# Shaping a minibinder against a ClbS/DfsB family protein

The target is a four-helix bundle protein of the ClbS/DfsB family from a Chloroflexota bacterium, possibly one domain of a longer chain.

Target sequence: MGSARGAEIADQIERANLELIQVVRGCSEEQWRTLCNDEGDNRTVAVIAHHVAHGHQQNQDWLDTALGGGEVKITLAEQDLLNAQQADTYHDVAREETIRLLEGNGARFTARVAALSDEELARTAFHTGAGRDFTVDQYAYLDYRHVTGHLATIRQALDLPAS

The starting design is an 86-residue minibinder: MDEELKREIDELIDMIEENMEDPEKAEEAREILREIRRNGEGAPMRRLLRKLVKVLDPSDREVKQRIIAIFFDEDPGVLSRLKKNE

Computed backbone of the complex, before any changes:
Amino acid sequence: MGSARGAEIADQIERANLELIQVVRGCSEEQWRTLCNDEGDNRTVAVIAHHVAHGHQQNQDWLDTALGGGEVKITLAEQDLLNAQQADTYHDVAREETIRLLEGNGARFTARVAALSDEELARTAFHTGAGRDFTVDQYAYLDYRHVTGHLATIRQALDLPAS
Amino acid sequence: MDEELKREIDELIDMIEENMEDPEKAEEAREILREIRRNGEGAPMRRLLRKLVKVLDPSDREVKQRIIAIFFDEDPGVLSRLKKNE
Repeated sequence: MGSARGAEIADQIERANLELIQVVRGCSEEQWRTLCNDEGDNRTVAVIAHHVAHGHQQNQDWLDTALGGGEVKITLAEQDLLNAQQADTYHDVAREETIRLLEGNGARFTARVAALSDEELARTAFHTGAGRDFTVDQYAYLDYRHVTGHLATIRQALDLPAS
Repeated sequence: MDEELKREIDELIDMIEENMEDPEKAEEAREILREIRRNGEGAPMRRLLRKLVKVLDPSDREVKQRIIAIFFDEDPGVLSRLKKNE
């Protein structure tokens, strides 16, 4: 038993994720290793795309914590450190591995969101990094913003038109 | 950009007008937020957030907390600096 709201969010994420996958598939090896041109961000297209794939899993973990009645406990400094460690660990990540992760993690997350009832979507949990409560549907929507924001960074780095 | 984020940015712009004492810094902060709002998903978000953080000073607590609540996932590293100055 799903919800129209959950289905809508899941559809938005799926479409954004497919756009990112299409950009990644179109990358040459040079483009794949291009540094982003956003001030203070020295990651490559590869690292950013892979970060989005991990983001689907992290957002699912947050969603499941919220559904279980817990708090999402991560500070901004901790998130920044995890992002830096991820970039270092996966600086050489392969394009095909990244696509596989985007597809797999994305499909699992969107299926999870699409299955939630209106009651489940309305539950709230505190996020310590943001310093506020979010509803479960707002937690789900964070993944959409994460995908579209990083896709915009990638398009800018590659001189591709905005969507 | 979704309508909820647009509304949150509009509310933040109003809050800046009410709560920041330095009119030049307040106007600069509002201009940055209007740029984010106008360009939506095409905005150079990390660059604009870095500029926004530089405009604020320690006395701008409510504005800083609201920026974090809206944008925390865009650049947690830059936004963590707002917490350090509290």

The site on the target includes an acidic loop (Asp38, Glu39, Asp41), a largely hydrophobic patch (Trp62, Leu76, Ala130, Phe134, Leu142), and a helix face bearing Tyr141 and Arg145. All structures and outcomes here are model predictions, untested by experiment. Each mutant is built from and compared with the incumbent, the best design so far, and every change is to the binder.

## The acidic loop

The first change is Arg46→Lys, in helix 3. The arginine lies against the target's Asp38 and Asp41, with a backbone hydrogen bond to the former and a salt bridge to the latter. Predicted binding resembles that of the incumbent, which stays. Lysine loses both bonds but remains against the aspartates, where a positive charge may be enough.

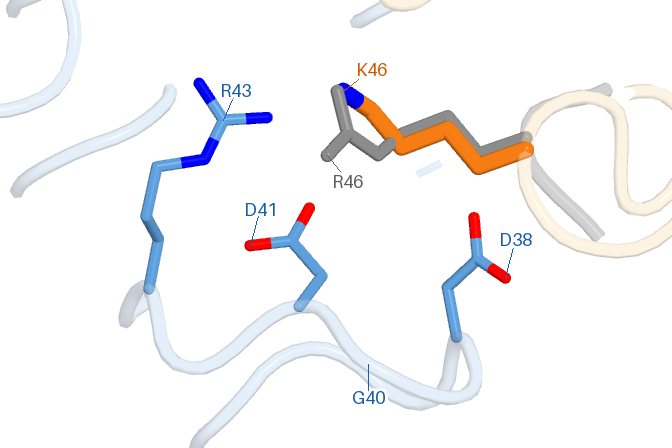
Arg46→Lys near Asp38, Asp41 and Arg43, with the old side chain gray, the new one orange and target residues blue. Here and below, any dashes link polar atoms that lie close in one sampled model; the discussion ignores those that don't recur across predictions.

The next mutant pairs Arg46→Lys with Lys83→Gln in helix 5, where the lysine has no steady target contact. It is expected to bind on par with the incumbent, and is not kept. This time Lys46 forms the salt bridge to the target's Asp41, while Gln83 rests on the target's Leu76. Neither change can be judged separately from this pair.

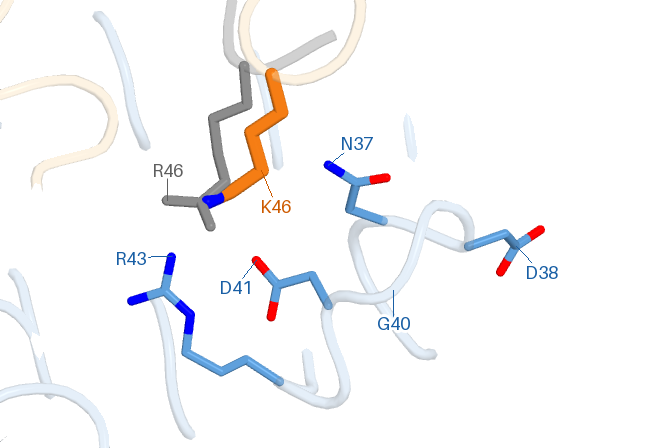
Arg46→Lys in the double mutant, beside the target's Asp38, Asp41 and Arg43.

## The hydrophobic patch and its surroundings

Ala69→Leu enlarges a helix 4 residue that sits against the target's Arg132. The substitution sharply reduces predicted affinity. The mutant has no reliable modelled placement, possibly because leucine needs more room than this spot offers.

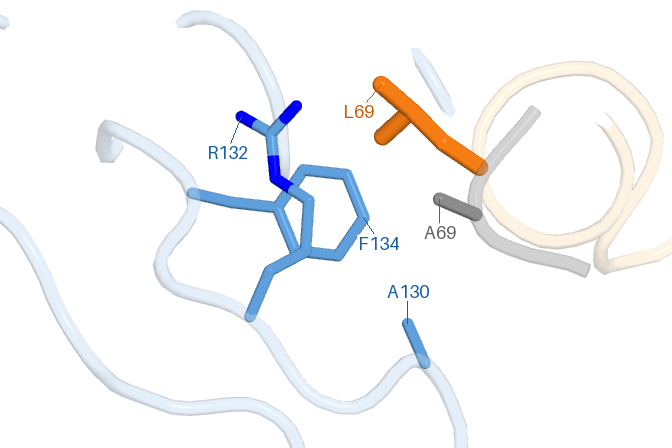
Ala69→Leu near the target's Ala130, Arg132 and Phe134.

Asp2→Glu lengthens a side chain near the binder's N-terminus that leans on and hydrogen-bonds to the target's Tyr141. Computed binding trails that of the incumbent. Glutamate only grazes the tyrosine, suggesting that aspartate's shorter reach positions the bond better.

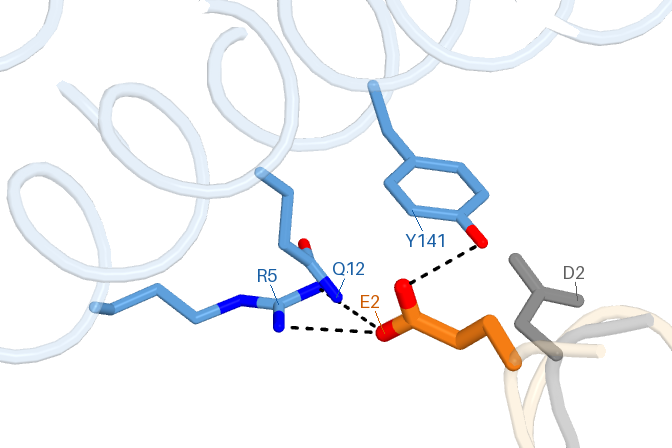
Asp2→Glu with the target's Arg5, Gln12 and Tyr141.

Glu74→Pro in helix 4 comes with Leu79→Phe in helix 5. The old residues only brush the target's Arg145 and Leu76, respectively. This mutant is predicted to bind far more weakly, and its position on the target is uncertain. Proline could distort the helix or phenylalanine could crowd its neighbors, but the two effects cannot be separated.

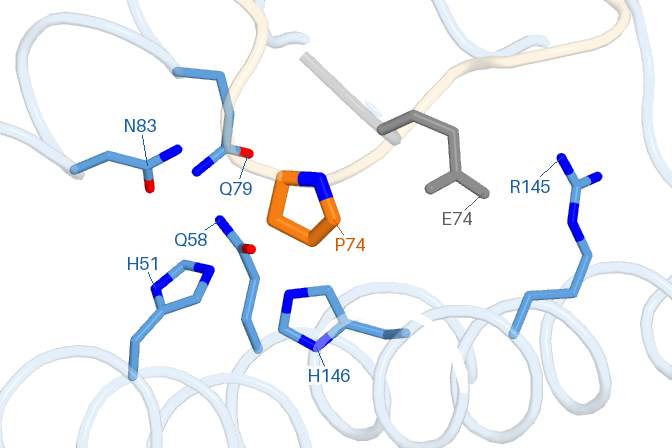
Glu74→Pro, overlaid on the earlier design's pose, near the target's Gln79, Arg145 and His146.

Ser80→Arg replaces a small helix 5 residue touching the target's Leu76. The substitution is predicted to reduce affinity greatly. Arginine reaches the target's Ala77 and forms a salt bridge with Asp80, but leaves Leu76, and the binder's Arg46 and Arg47 lose packing against the acidic loop. The added bulk may unsettle the wider fit.

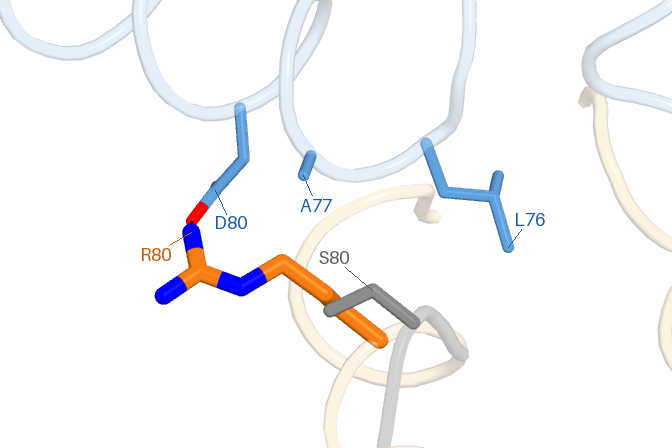
Ser80→Arg beside the target's Leu76, Ala77 and Asp80.

Ile68→Met alters a helix 4 residue nestled against the target's Leu76 and Ala130. Modelled binding falls far behind that of the incumbent, and no dependable arrangement of the complex emerges. Both side chains are hydrophobic, so isoleucine's compact, branched shape probably matters.

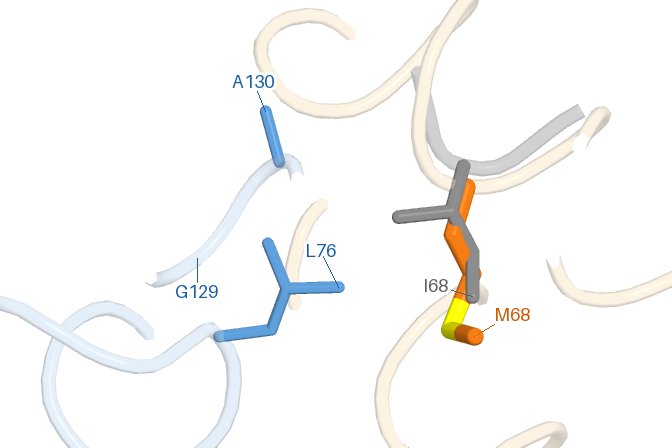
Ile68→Met by the target's Leu76, Gly129 and Ala130.

Asp2→Phe and Phe72→Val are made together. Asp2 bonds to the target's Tyr141, while Phe72, in helix 4, lies among the target's Trp62, His127, Ala130, Phe134 and Leu142. The mutant is expected to bind more weakly than the incumbent. Phe2 scarcely meets Tyr141, and Val72 retains only Ala130. Either loss could be responsible.

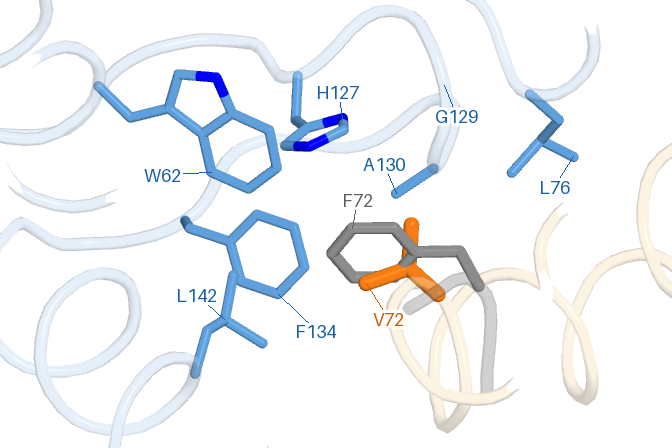
Phe72→Val amid the target's Trp62, His127, Ala130, Phe134 and Leu142.

Phe72→Asn, on its own, swaps the ring in that pocket for a small amide. It severely reduces computed affinity and leaves the binding mode unresolved. Like valine, asparagine is presumably too small to fill the pocket, and it also brings polar atoms into mostly nonpolar surroundings.

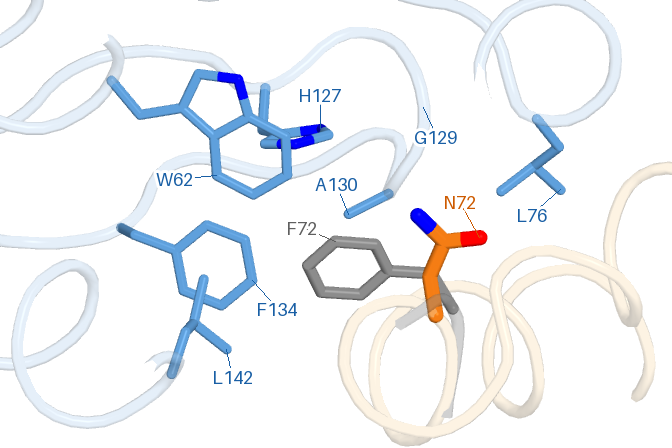
Phe72→Asn, overlaid on the earlier design's pose, with the target's Trp62, His127, Phe134 and Leu142.

Pro76→Lys changes a helix 5 residue seated against the target's Leu76 and Gln79. Predicted binding trails the incumbent's by a wide margin, with no trustworthy docked structure. Proline's rigid ring may both shape the start of the helix and supply a snug surface that flexible, charged lysine cannot.

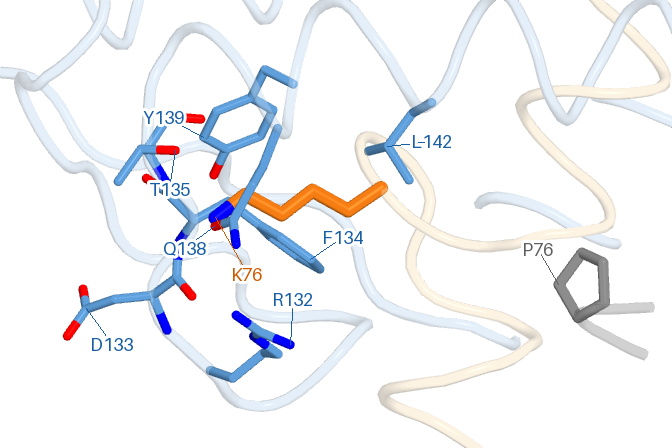
Pro76→Lys, overlaid on the earlier design's pose, with the target's Arg132, Phe134 and Leu142.

## Along the binder's helices 4 and 5

Lys83→Gln now appears alone, replacing the lysine that has no lasting target contact. The mutant is predicted to bind more strongly, and it becomes the incumbent. Gln83 settles on the target's Leu76, and the binder's Arg50 gains a salt bridge to the target's Asp38. A neutral side chain may suit the leucine better, and Lys46 may have masked the benefit earlier.

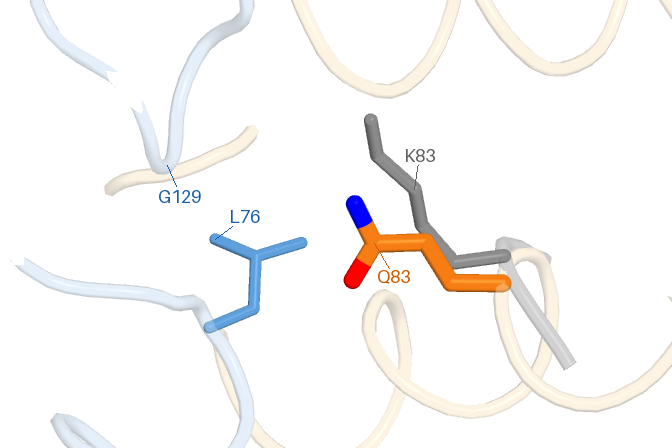
Lys83→Gln near the target's Leu76 and Gly129.

Ala69→Gly removes the methyl group that meets the target's Arg132. The substitution enhances predicted affinity and is carried forward alongside Gln83. Glycine only skims the target's Ala130, Arg132 and Phe134, but the binder's Gln65 recovers a hydrogen bond to the Ala130 backbone that the starting design had. Taken with the leucine result, this suggests that less bulk lets helix 4 sit better.

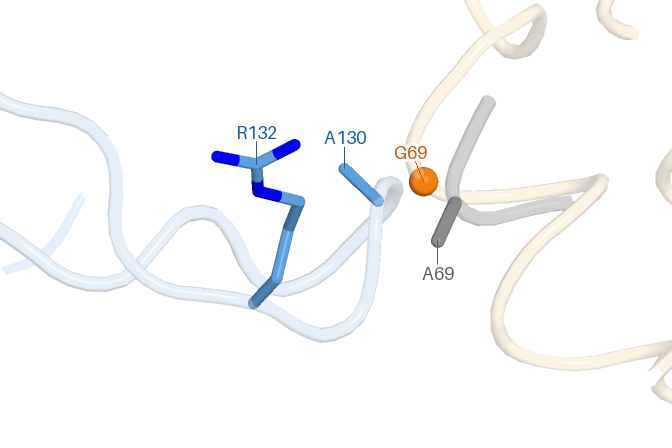
Ala69→Gly beside the target's Ala130 and Arg132.

Ser80→Leu puts a hydrophobic side chain where serine touches the target's Leu76. Modelled binding trails that of the incumbent. Leucine contacts the target's Leu76, Ala77 and Asp80, yet the binder's Phe72 loses the hold on Leu76 that it has in this incumbent. As with arginine, a larger residue seems to disturb contacts elsewhere.

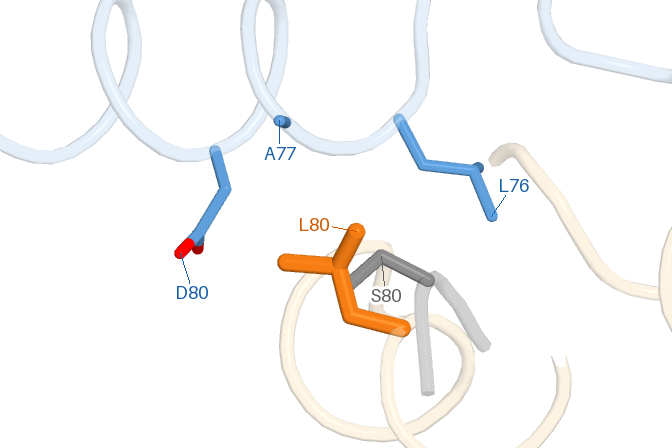
Ser80→Leu against the target's Leu76, Ala77 and Asp80.

Asp75→Ser changes the loop between helices 4 and 5, at a residue with no stable target contact. Weaker binding is expected of this mutant. Serine makes no steady contact either, so direct interactions do not explain the result. The binder's Gln65 loses its bond to the target's Ala130, hinting at an indirect effect.

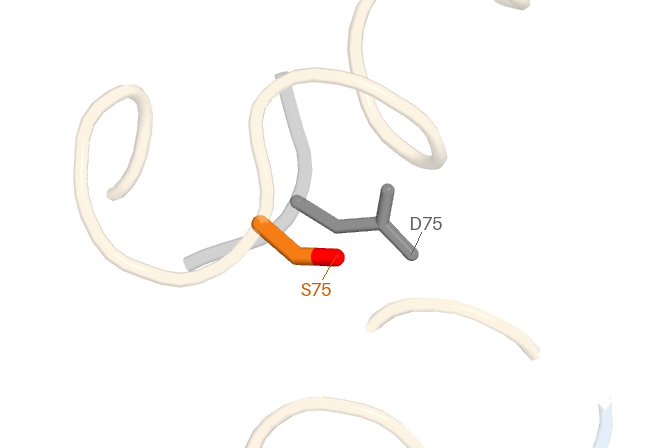
Asp75→Ser, with no target residue close enough to be drawn.

Glu74→Gln neutralizes a residue that, in this incumbent, forms a salt bridge with the target's Arg145. The substitution reduces predicted affinity. Glutamine hardly reaches the arginine, which pairs with the binder's Asp73 instead. That replacement apparently does not make up for the original bridge.

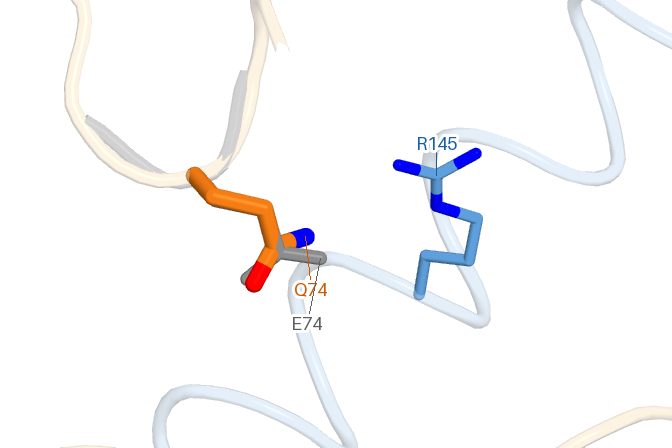
Glu74→Gln next to the target's Arg145.

## Around the target's Gln156 and Arg145

Ala43→Ile and Pro44→Thr change adjacent helix 3 residues. Ala43 touches the target's Asp38 and makes a backbone hydrogen bond to Gln156, which Pro44 merely brushes. Computed binding surpasses that of the incumbent, and both changes are kept. Ile43 preserves alanine's contacts and adds packing against the target's Thr153 and Gln156, while Thr44 stays marginal. The binder's Glu41 also meets the target's Ala152, though Gln83 leaves Leu76. Fuller packing is a plausible reason, but neither change is tested alone.

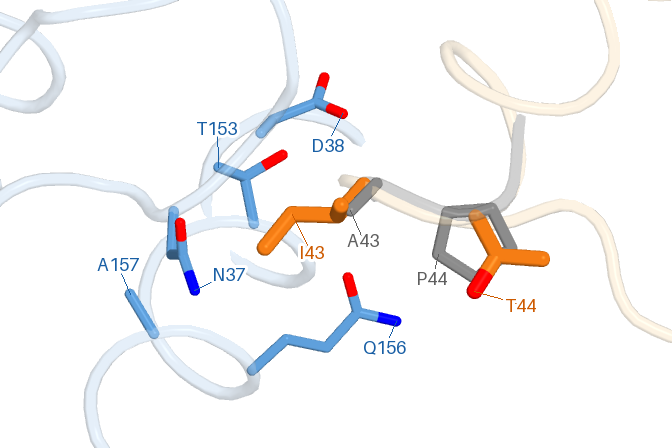
Ala43→Ile and Pro44→Thr near the target's Asp38, Thr153 and Gln156.

Glu74→Asp keeps the charge but shortens the side chain bridging to the target's Arg145. The mutant is expected to bind far more weakly than the incumbent. Aspartate has no steady target contact, and the binder shifts, breaking salt bridges from its Glu8 and Arg46 to the target's Arg132 and Asp38, respectively. Together with the glutamine result, this implies that both charge and reach matter.

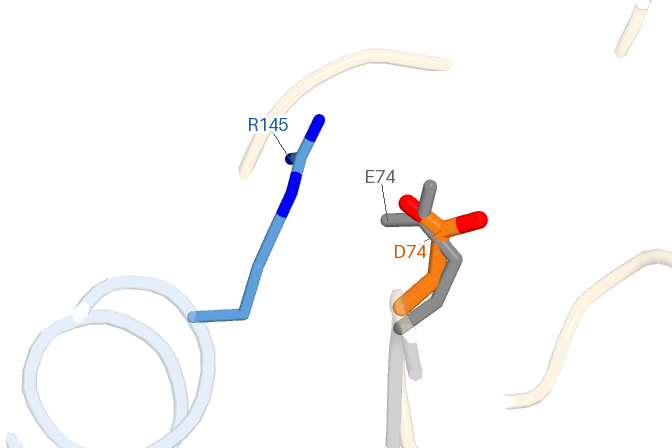
Glu74→Asp by the target's Arg145, with the old binder overlaid on the new pose.

## What the target wants from a binder

The best design carries Ala43→Ile, Pro44→Thr, Ala69→Gly and Lys83→Gln. It is predicted to bind far better than the start, with a confidently modelled interface.

Final sequence: MDEELKREIDELIDMIEENMEDPEKAEEAREILREIRRNGEGITMRRLLRKLVKVLDPSDREVKQRIIGIFFDEDPGVLSRLQKNE

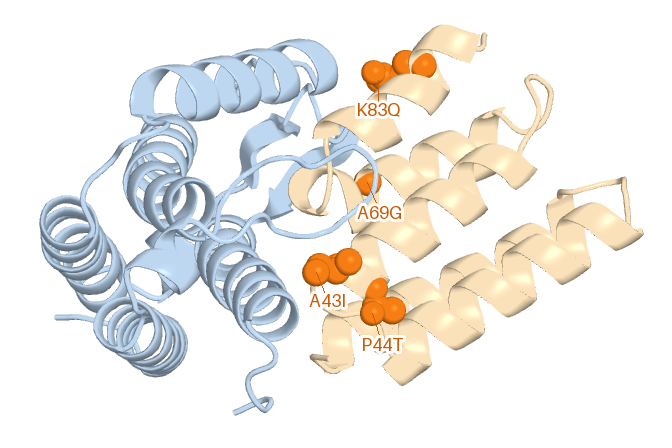
The final complex, with the target pale blue, the binder pale orange and side chains that differ from the start as orange spheres.

The predictions favor a hydrophobic center, with the binder's Phe72 filling the pocket by the target's Trp62 and Phe134, and Ile68 and Pro76 against the target's Leu76. Nearby, they favor small residues: glycine at binder position 69 and serine at 80.

Around that center, the modelled binder offers positive charge at 46 and 50 to the acidic loop, glutamate at 74 to the target's Arg145, and aspartate at 2 to the target's Tyr141. The predictions also favor the Ile43 and Thr44 pair near the target's Gln156, neutral glutamine at 83, and keeping Asp75.

They argue against adding bulk at 69 or 80, shrinking Phe72, putting long, flexible side chains at 68 or 76, and shortening or neutralizing Glu74, even when a replacement makes new contacts of its own.